Mutating a nanobody against a Streptomyces helix-turn-helix protein

The target is a helix-turn-helix domain-containing protein from Streptomyces.

Target sequence: MAIASLSPAGPVDDLVTIDEALAFLDQSGHGVSKTTLNRWIARHHIAVTRRGRKNRVSMSDLLIAQRDEMDRMTAG

Starting nanobody, numbered sequentially along the chain: QVQLQESGGGLVQAGGSLRLSCAASGNTDSLRLMGWYRQAPGKEREFVAAILSSGITNYADSVKGRFTISRDNAKNTVYLQMNSLKPEDTAVYYCASIVNGYWGQGTQVTVSS

Modelled complex:
């Protein structure tokens, strides 16, 4: 089911800063460097939303990217 | 600025079920990404489950299919339903506000064989 946003900035409930994303992944035991996370954002074409001088991305998009990256590691 | 209070821990027989609750108070903007962690004696703290305010969840492999994280945003409360409990699930369980790094004091879960 698609998540529809009613806010002018899109799906705000799902948006996290880069630091928030890094903290989530680190606490889940899958910590990555900021450089790696930015590479994932680029590779997976994850939209970057600027809000209050901070870049934010969908955490759900990051989790999908993480799963794809982990699947790639087990194949390689 | 955020206080987290866990409840629902206790002693339960293997194969049993337990439901943990985490009540949050304070600035609700800090509650976008909530989670449960656990620490067994002599082991490092490990991730159990996380949930976004949108309802998207993530689980550690060791608990997937047995544990369910959920939340009631109106009550600022996060739940962990633990089914098919095993002795290796014995630990202190901590609620966390992952975004801001706030932690509860923990609740003991002990699974007897």
């Amino acid at each position: 089911m698609a998540i529809a946003s009613l806010s002018p900035a899109g799906p705000v409930d799902d948006l996290v800063t880069i630091d928030e994303a890094l903290a989530f992944l680190d606490q889940s035991g899958h910590g990555v460097s900021k450089t790696t996370l930015n590479r994932w954002i680029a590779r997976h074409h994850i939209a970057v939303t600027r809000r209050g001088r901070k870049n934010r991305v969908s955490m759900s998009d990051l989790l999908i990217a993480q799963r794809d990256e982990m699947d790639r590691m087990t194949a390689g | 600025q955020v206080q987290l209070q866990e409840s629902g821990g206790g002693l339960v027989q293997a194969g049993g079920s337990l439901r943990l609750s985490c009540a949050a108070s304070g600035n609700t903007d800090s509650l976008r990404l909530m989670g449960w962690y656990r620490q067994a004696p002599g082991k490092e703290r490990e991730f159990v489950a996380a949930i976004l305010s949108s309802g998207i969840t993530n689980y550690a492999d060791s608990v997937k299919g047995r544990f369910t994280i959920s939340r009631d945003n109106a009550k600022n409360t996060v739940y962990l339903q633990m089914n098919s409990l095993k002795p290796e699930d014995t630990a202190v369980y901590y609620c966390a506000s992952i975004v801001n790094g706030y932690w509860g004091q923990g609740t003991q879960v002990t699974v007897s064989s």

All structures and outcomes here are computed rather than measured, so real binding may differ.

1. Let's talk about L52R. It is predicted to hurt binding relative to the starting design, our first incumbent. The mutation puts a positive charge in place of a hydrophobic side chain in the binder's CDR2. Neither version docks convincingly, so contacts cannot explain the loss.

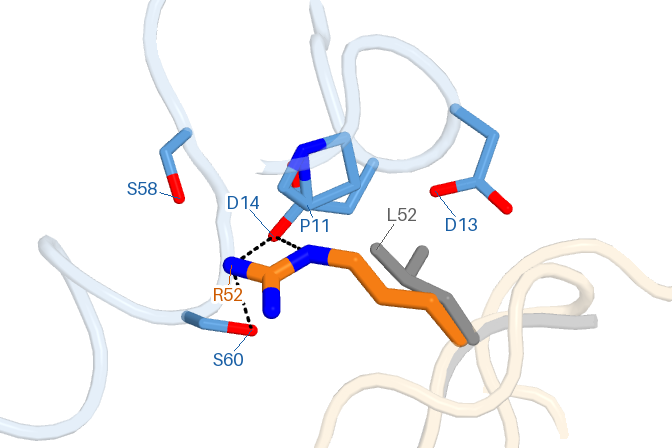
L52R near target D13, D14 and S60, with the old side chain gray, the new one orange and target residues blue. In every panel, a dashed line is a polar contact in that particular model; the discussion ignores those that don't recur across predictions.

2. With I56V and N58G, predicted binding weakens. Both mutations trim CDR2, shortening a hydrophobic side chain and removing an amide. The nanobody still has no settled position on the target, leaving the cause open.

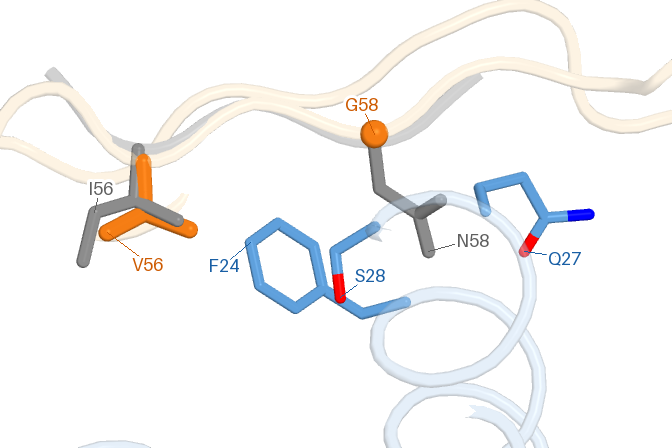
I56V and N58G near target F24, Q27 and S28.

3. The L52F variant is a worse predicted binder than the incumbent. An aromatic ring offers more nonpolar surface than leucine, but here it does not establish a dependable binding mode. The starting design stays.

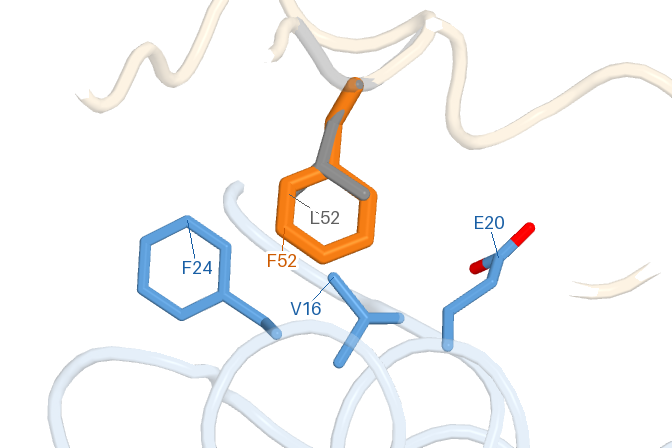
L52F near target V16, E20 and F24.

4. Were the binder to take on R32N, the expected result would be a large improvement in binding. A defined complex appears, in which N32 of CDR1 hydrogen-bonds to the backbone of target L15 and to target E20, also resting against the latter. Arginine might seem the natural partner for glutamate, but a short amide probably fits where a long side chain cannot. R32N is carried forward.

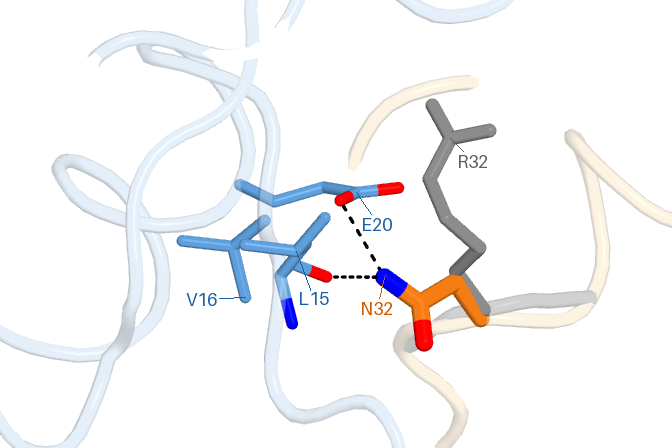
R32N near target L15, V16 and E20.

5. Let's talk about D29S with N32D. The pair is predicted to hurt binding badly. In the incumbent's CDR1, D29 only grazes target E20 and R56, while N32 bonds to target L15 and E20. The variant has no reliable placement. Aspartate cannot donate hydrogen bonds as asparagine does and would probably repel E20, although D29S may share the blame.

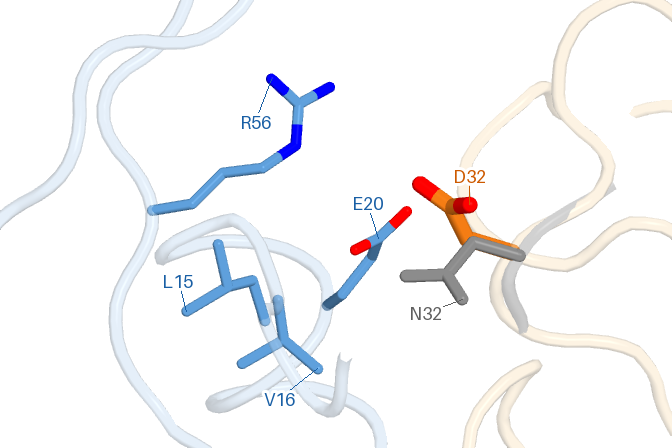
N32D near target L15, V16, E20 and R56.

6. With L52F and V99P, predicted binding improves. Binder F52 keeps leucine's contacts with target V16, F24 and M59 and also reaches E20. In CDR3, P99 lies against target D19 and E20 as valine did, while binder N32 loses its bond to the target L15 backbone. The ring may fill the hydrophobic patch better, and proline may stiffen its loop. Since L52F alone hurts in round 3, any benefit from it seems to depend on N32 or P99. Both mutations join the incumbent.

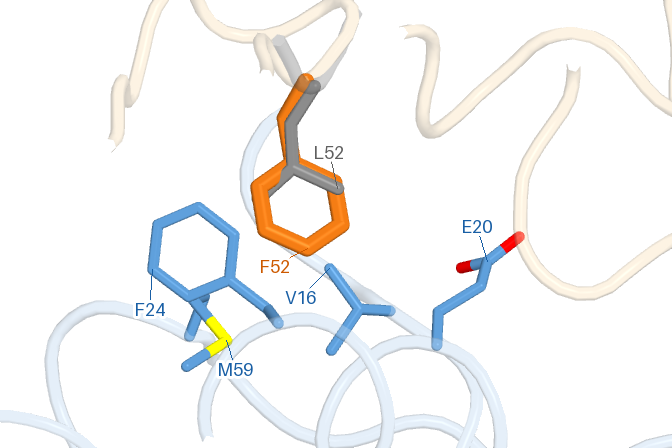
L52F near target V16, E20, F24 and M59.

7. The variant carrying F52L and P99L is a far worse predicted binder than the incumbent. L52 retains target V16, F24 and M59, and L99 retains target D19, but both lose E20. Elsewhere, binder L33 and A50 gain packing against target A23 and F24 respectively, and binder N58 gains a hydrogen bond to target S28. These additions apparently cannot make up for looser packing around E20 or a more flexible CDR3.

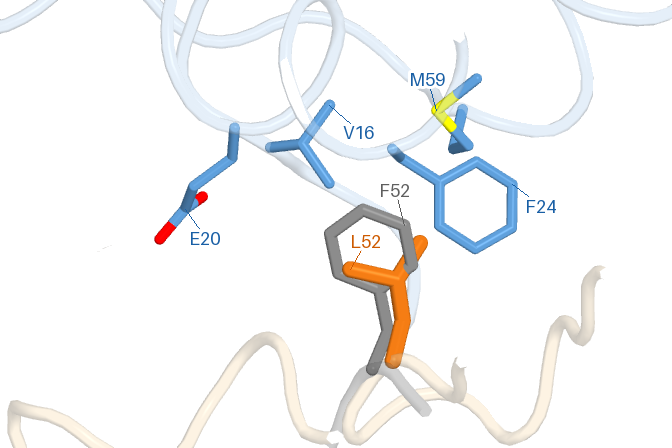
F52L near target V16, E20, F24 and M59.

8. Were the binder to take on N58I and I98V, the modelled result would be a large loss of binding. N58 in CDR2 hydrogen-bonds to the backbone of target F24 and sits against F24 and S28, whereas I98 in CDR3 only brushes target E20, A23 and Q27. The variant no longer docks clearly. Isoleucine's inability to supply that hydrogen bond is a plausible cause, though the mutations are not tested separately.

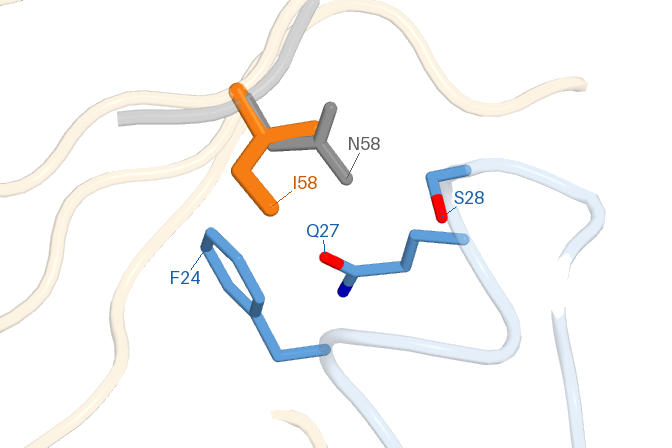
N58I near target F24, Q27 and S28.

9. Let's talk about F52L with S53R. The pair leaves predicted binding about the same. Leucine again gives up target E20, while CDR2 position 53 trades a faint contact with target D13 for packing against V12. Binder N32 regains its bond to the target L15 backbone, and binder L33 meets target A23. These gains may offset the missing ring. The incumbent stays.

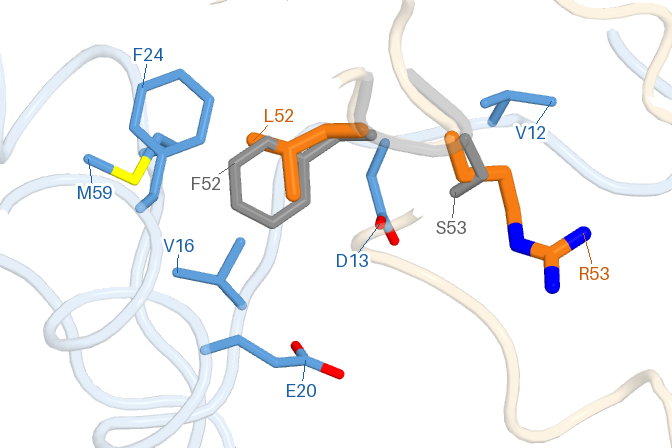
F52L and S53R near target V12, D13, V16, E20, F24 and M59.

10. With I98W, predicted binding weakens sharply. The binder's isoleucine lightly touches target E20, A23 and Q27, and tryptophan leaves no well-defined complex. A light contact need not mean spare room: the indole is probably too bulky here.

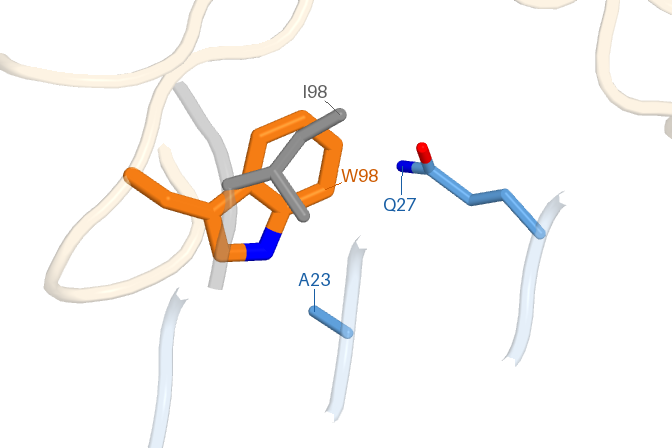
I98W near target A23 and Q27.

11. The variant carrying F52L and G55V is a far worse predicted binder than the incumbent. L52 loses target E20, and CDR2 position 55 makes no lasting target contact before or after. Although binder L33 gains target A23, binder S54 loses target D14 and N58 loses its bond to the target F24 backbone. Valine may distort a turn that needs glycine's flexibility, compounding the removal of the ring.

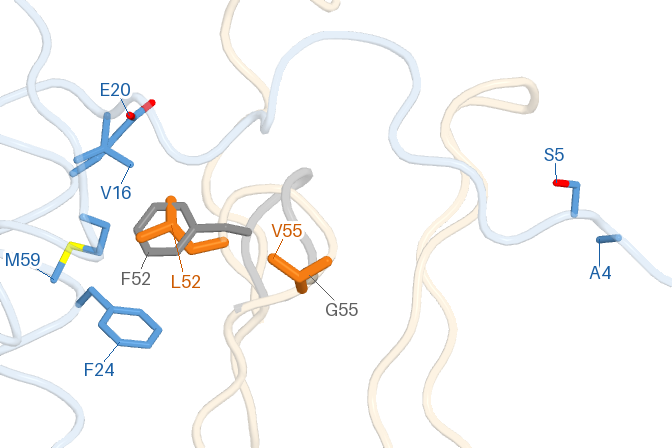
F52L and G55V with target A4, S5, V16, E20, F24 and M59.

12. Were the binder to take on F52Y and S54L, we would expect a large loss of binding. The incumbent sets F52 against target V16, E20, F24 and M59, and S54 against target D14, but the variant's placement is uncertain. Tyrosine may bury a hydroxyl in a mostly nonpolar patch, while leucine brings greasy bulk beside an aspartate.

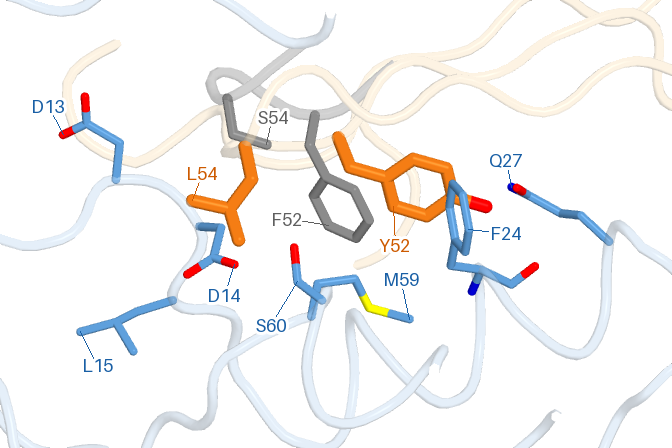
F52Y and S54L near target D14, F24 and M59.

13. Let's talk about G55K with P99I. Together they are predicted to hurt binding severely. Binder G55 has no persistent target partner, P99 rests on target D19 and E20, and replacing them leaves no trustworthy complex. Glycine and proline both strongly influence backbone geometry, so altered loop shapes are a reasonable guess.

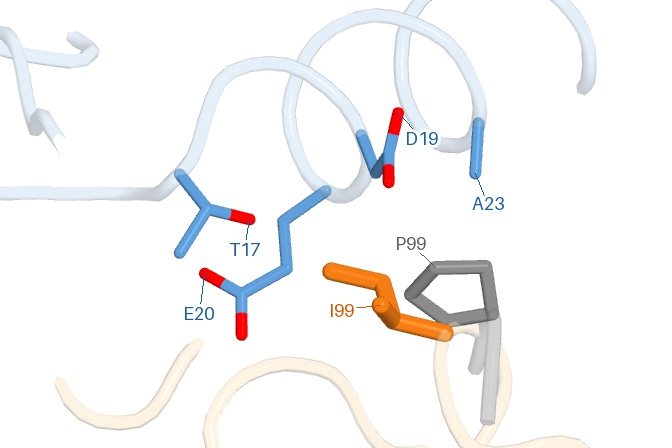
P99I near target T17, D19, E20 and A23.

14. With F52R and S54A, modelled binding falls steeply, and the binder finds no clear seat. Arginine puts a charge where the ring covered target V16, F24 and M59, which nearby E20 probably cannot compensate for. Alanine also removes the hydroxyl from the serine beside target D14. Either change could matter.

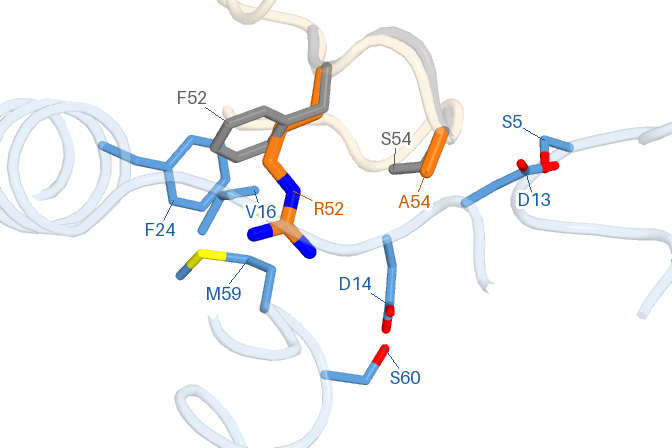
F52R and S54A near target D14, V16, F24 and M59.

15. The variant carrying S54H and P99R is a much poorer predicted binder than the incumbent. The compact S54 and P99 meet acidic target residues, D14 for the first and D19 and E20 for the second. Their larger replacements yield no reliable docking. Arginine complements those charges on paper, so the loss suggests that fit matters more than charge at one or both sites.

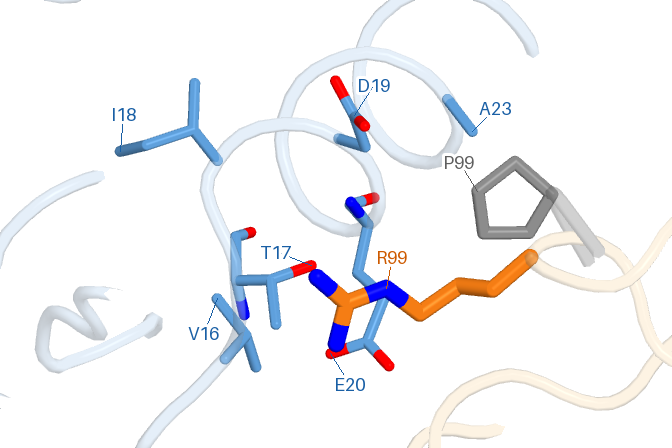
P99R near target T17, D19, E20 and A23.

16. Were the binder to take on S53R and T57S, the predicted result would be an improvement in binding. As in round 9, R53 exchanges a glancing contact with target D13 for packing against V12, plausibly through the nonpolar stem of its side chain. CDR2 position 57 only skims target F24 as either threonine or serine. The contacts point toward R53, but neither mutation is isolated. Both are carried forward.

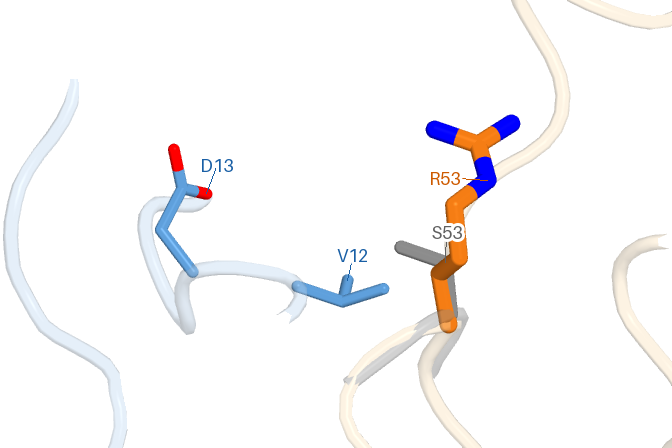
S53R near target V12 and D13.

17. Let's talk about N32G with L33G. The pair is predicted to hurt binding greatly. In the incumbent's CDR1, N32 hydrogen-bonds to target E20 and L33 lies against target A23 and F24. The variant docks differently, with both glycines merely grazing target D14. Stripping these side chains probably removes an anchor and loosens the loop.

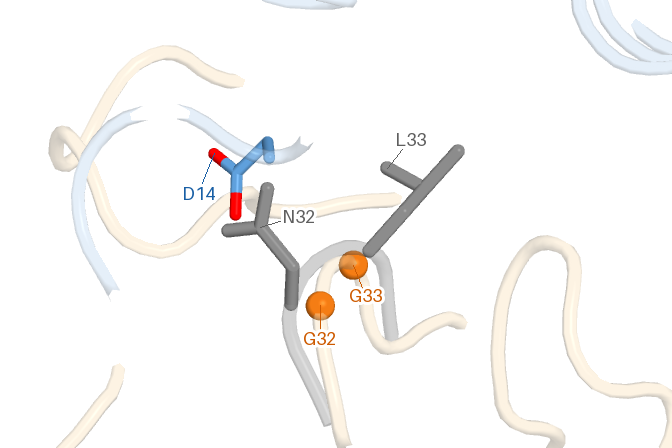
N32G and L33G near target D14.

The best design overall comes from round 16. It carries R32N, L52F, S53R, T57S and V99P, has a confidently modelled interface, and is predicted to bind far better than the start.

Final sequence: QVQLQESGGGLVQAGGSLRLSCAASGNTDSLNLMGWYRQAPGKEREFVAAIFRSGISNYADSVKGRFTISRDNAKNTVYLQMNSLKPEDTAVYYCASIPNGYWGQGTQVTVSS

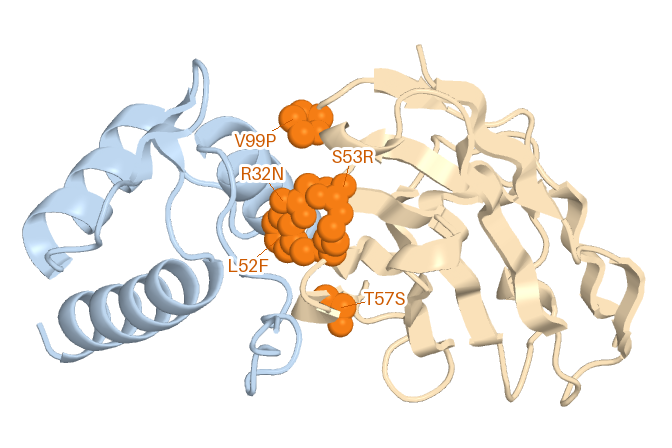
The final complex, with the target pale blue, the binder pale orange and side chains that differ from the start as orange spheres.

Against this target, the predictions favor hydrophobic cover for V16, A23, F24 and M59, supplied by binder L33, F52 and I56, beside a short, neutral hydrogen-bonding partner for target E20, supplied by N32. They also favor proline at binder position 99 against target D19 and E20, and a long arginine at 53 reaching target V12, though both gains come in paired mutations. A small serine at binder 54 beside target D14, glycine at 55 and asparagine at 58 beside target F24 look worth keeping. The binder's framework engages target Q27 through a hydrogen bond from Y37 and packing from F47, neither tested by mutation.

The predictions disfavor tryptophan at binder position 98. Less certainly, because the changes come in pairs, they also disfavor an acid at 32, glycines at 32 and 33, polar or charged groups at 52, and larger side chains at 54, 55 and 99.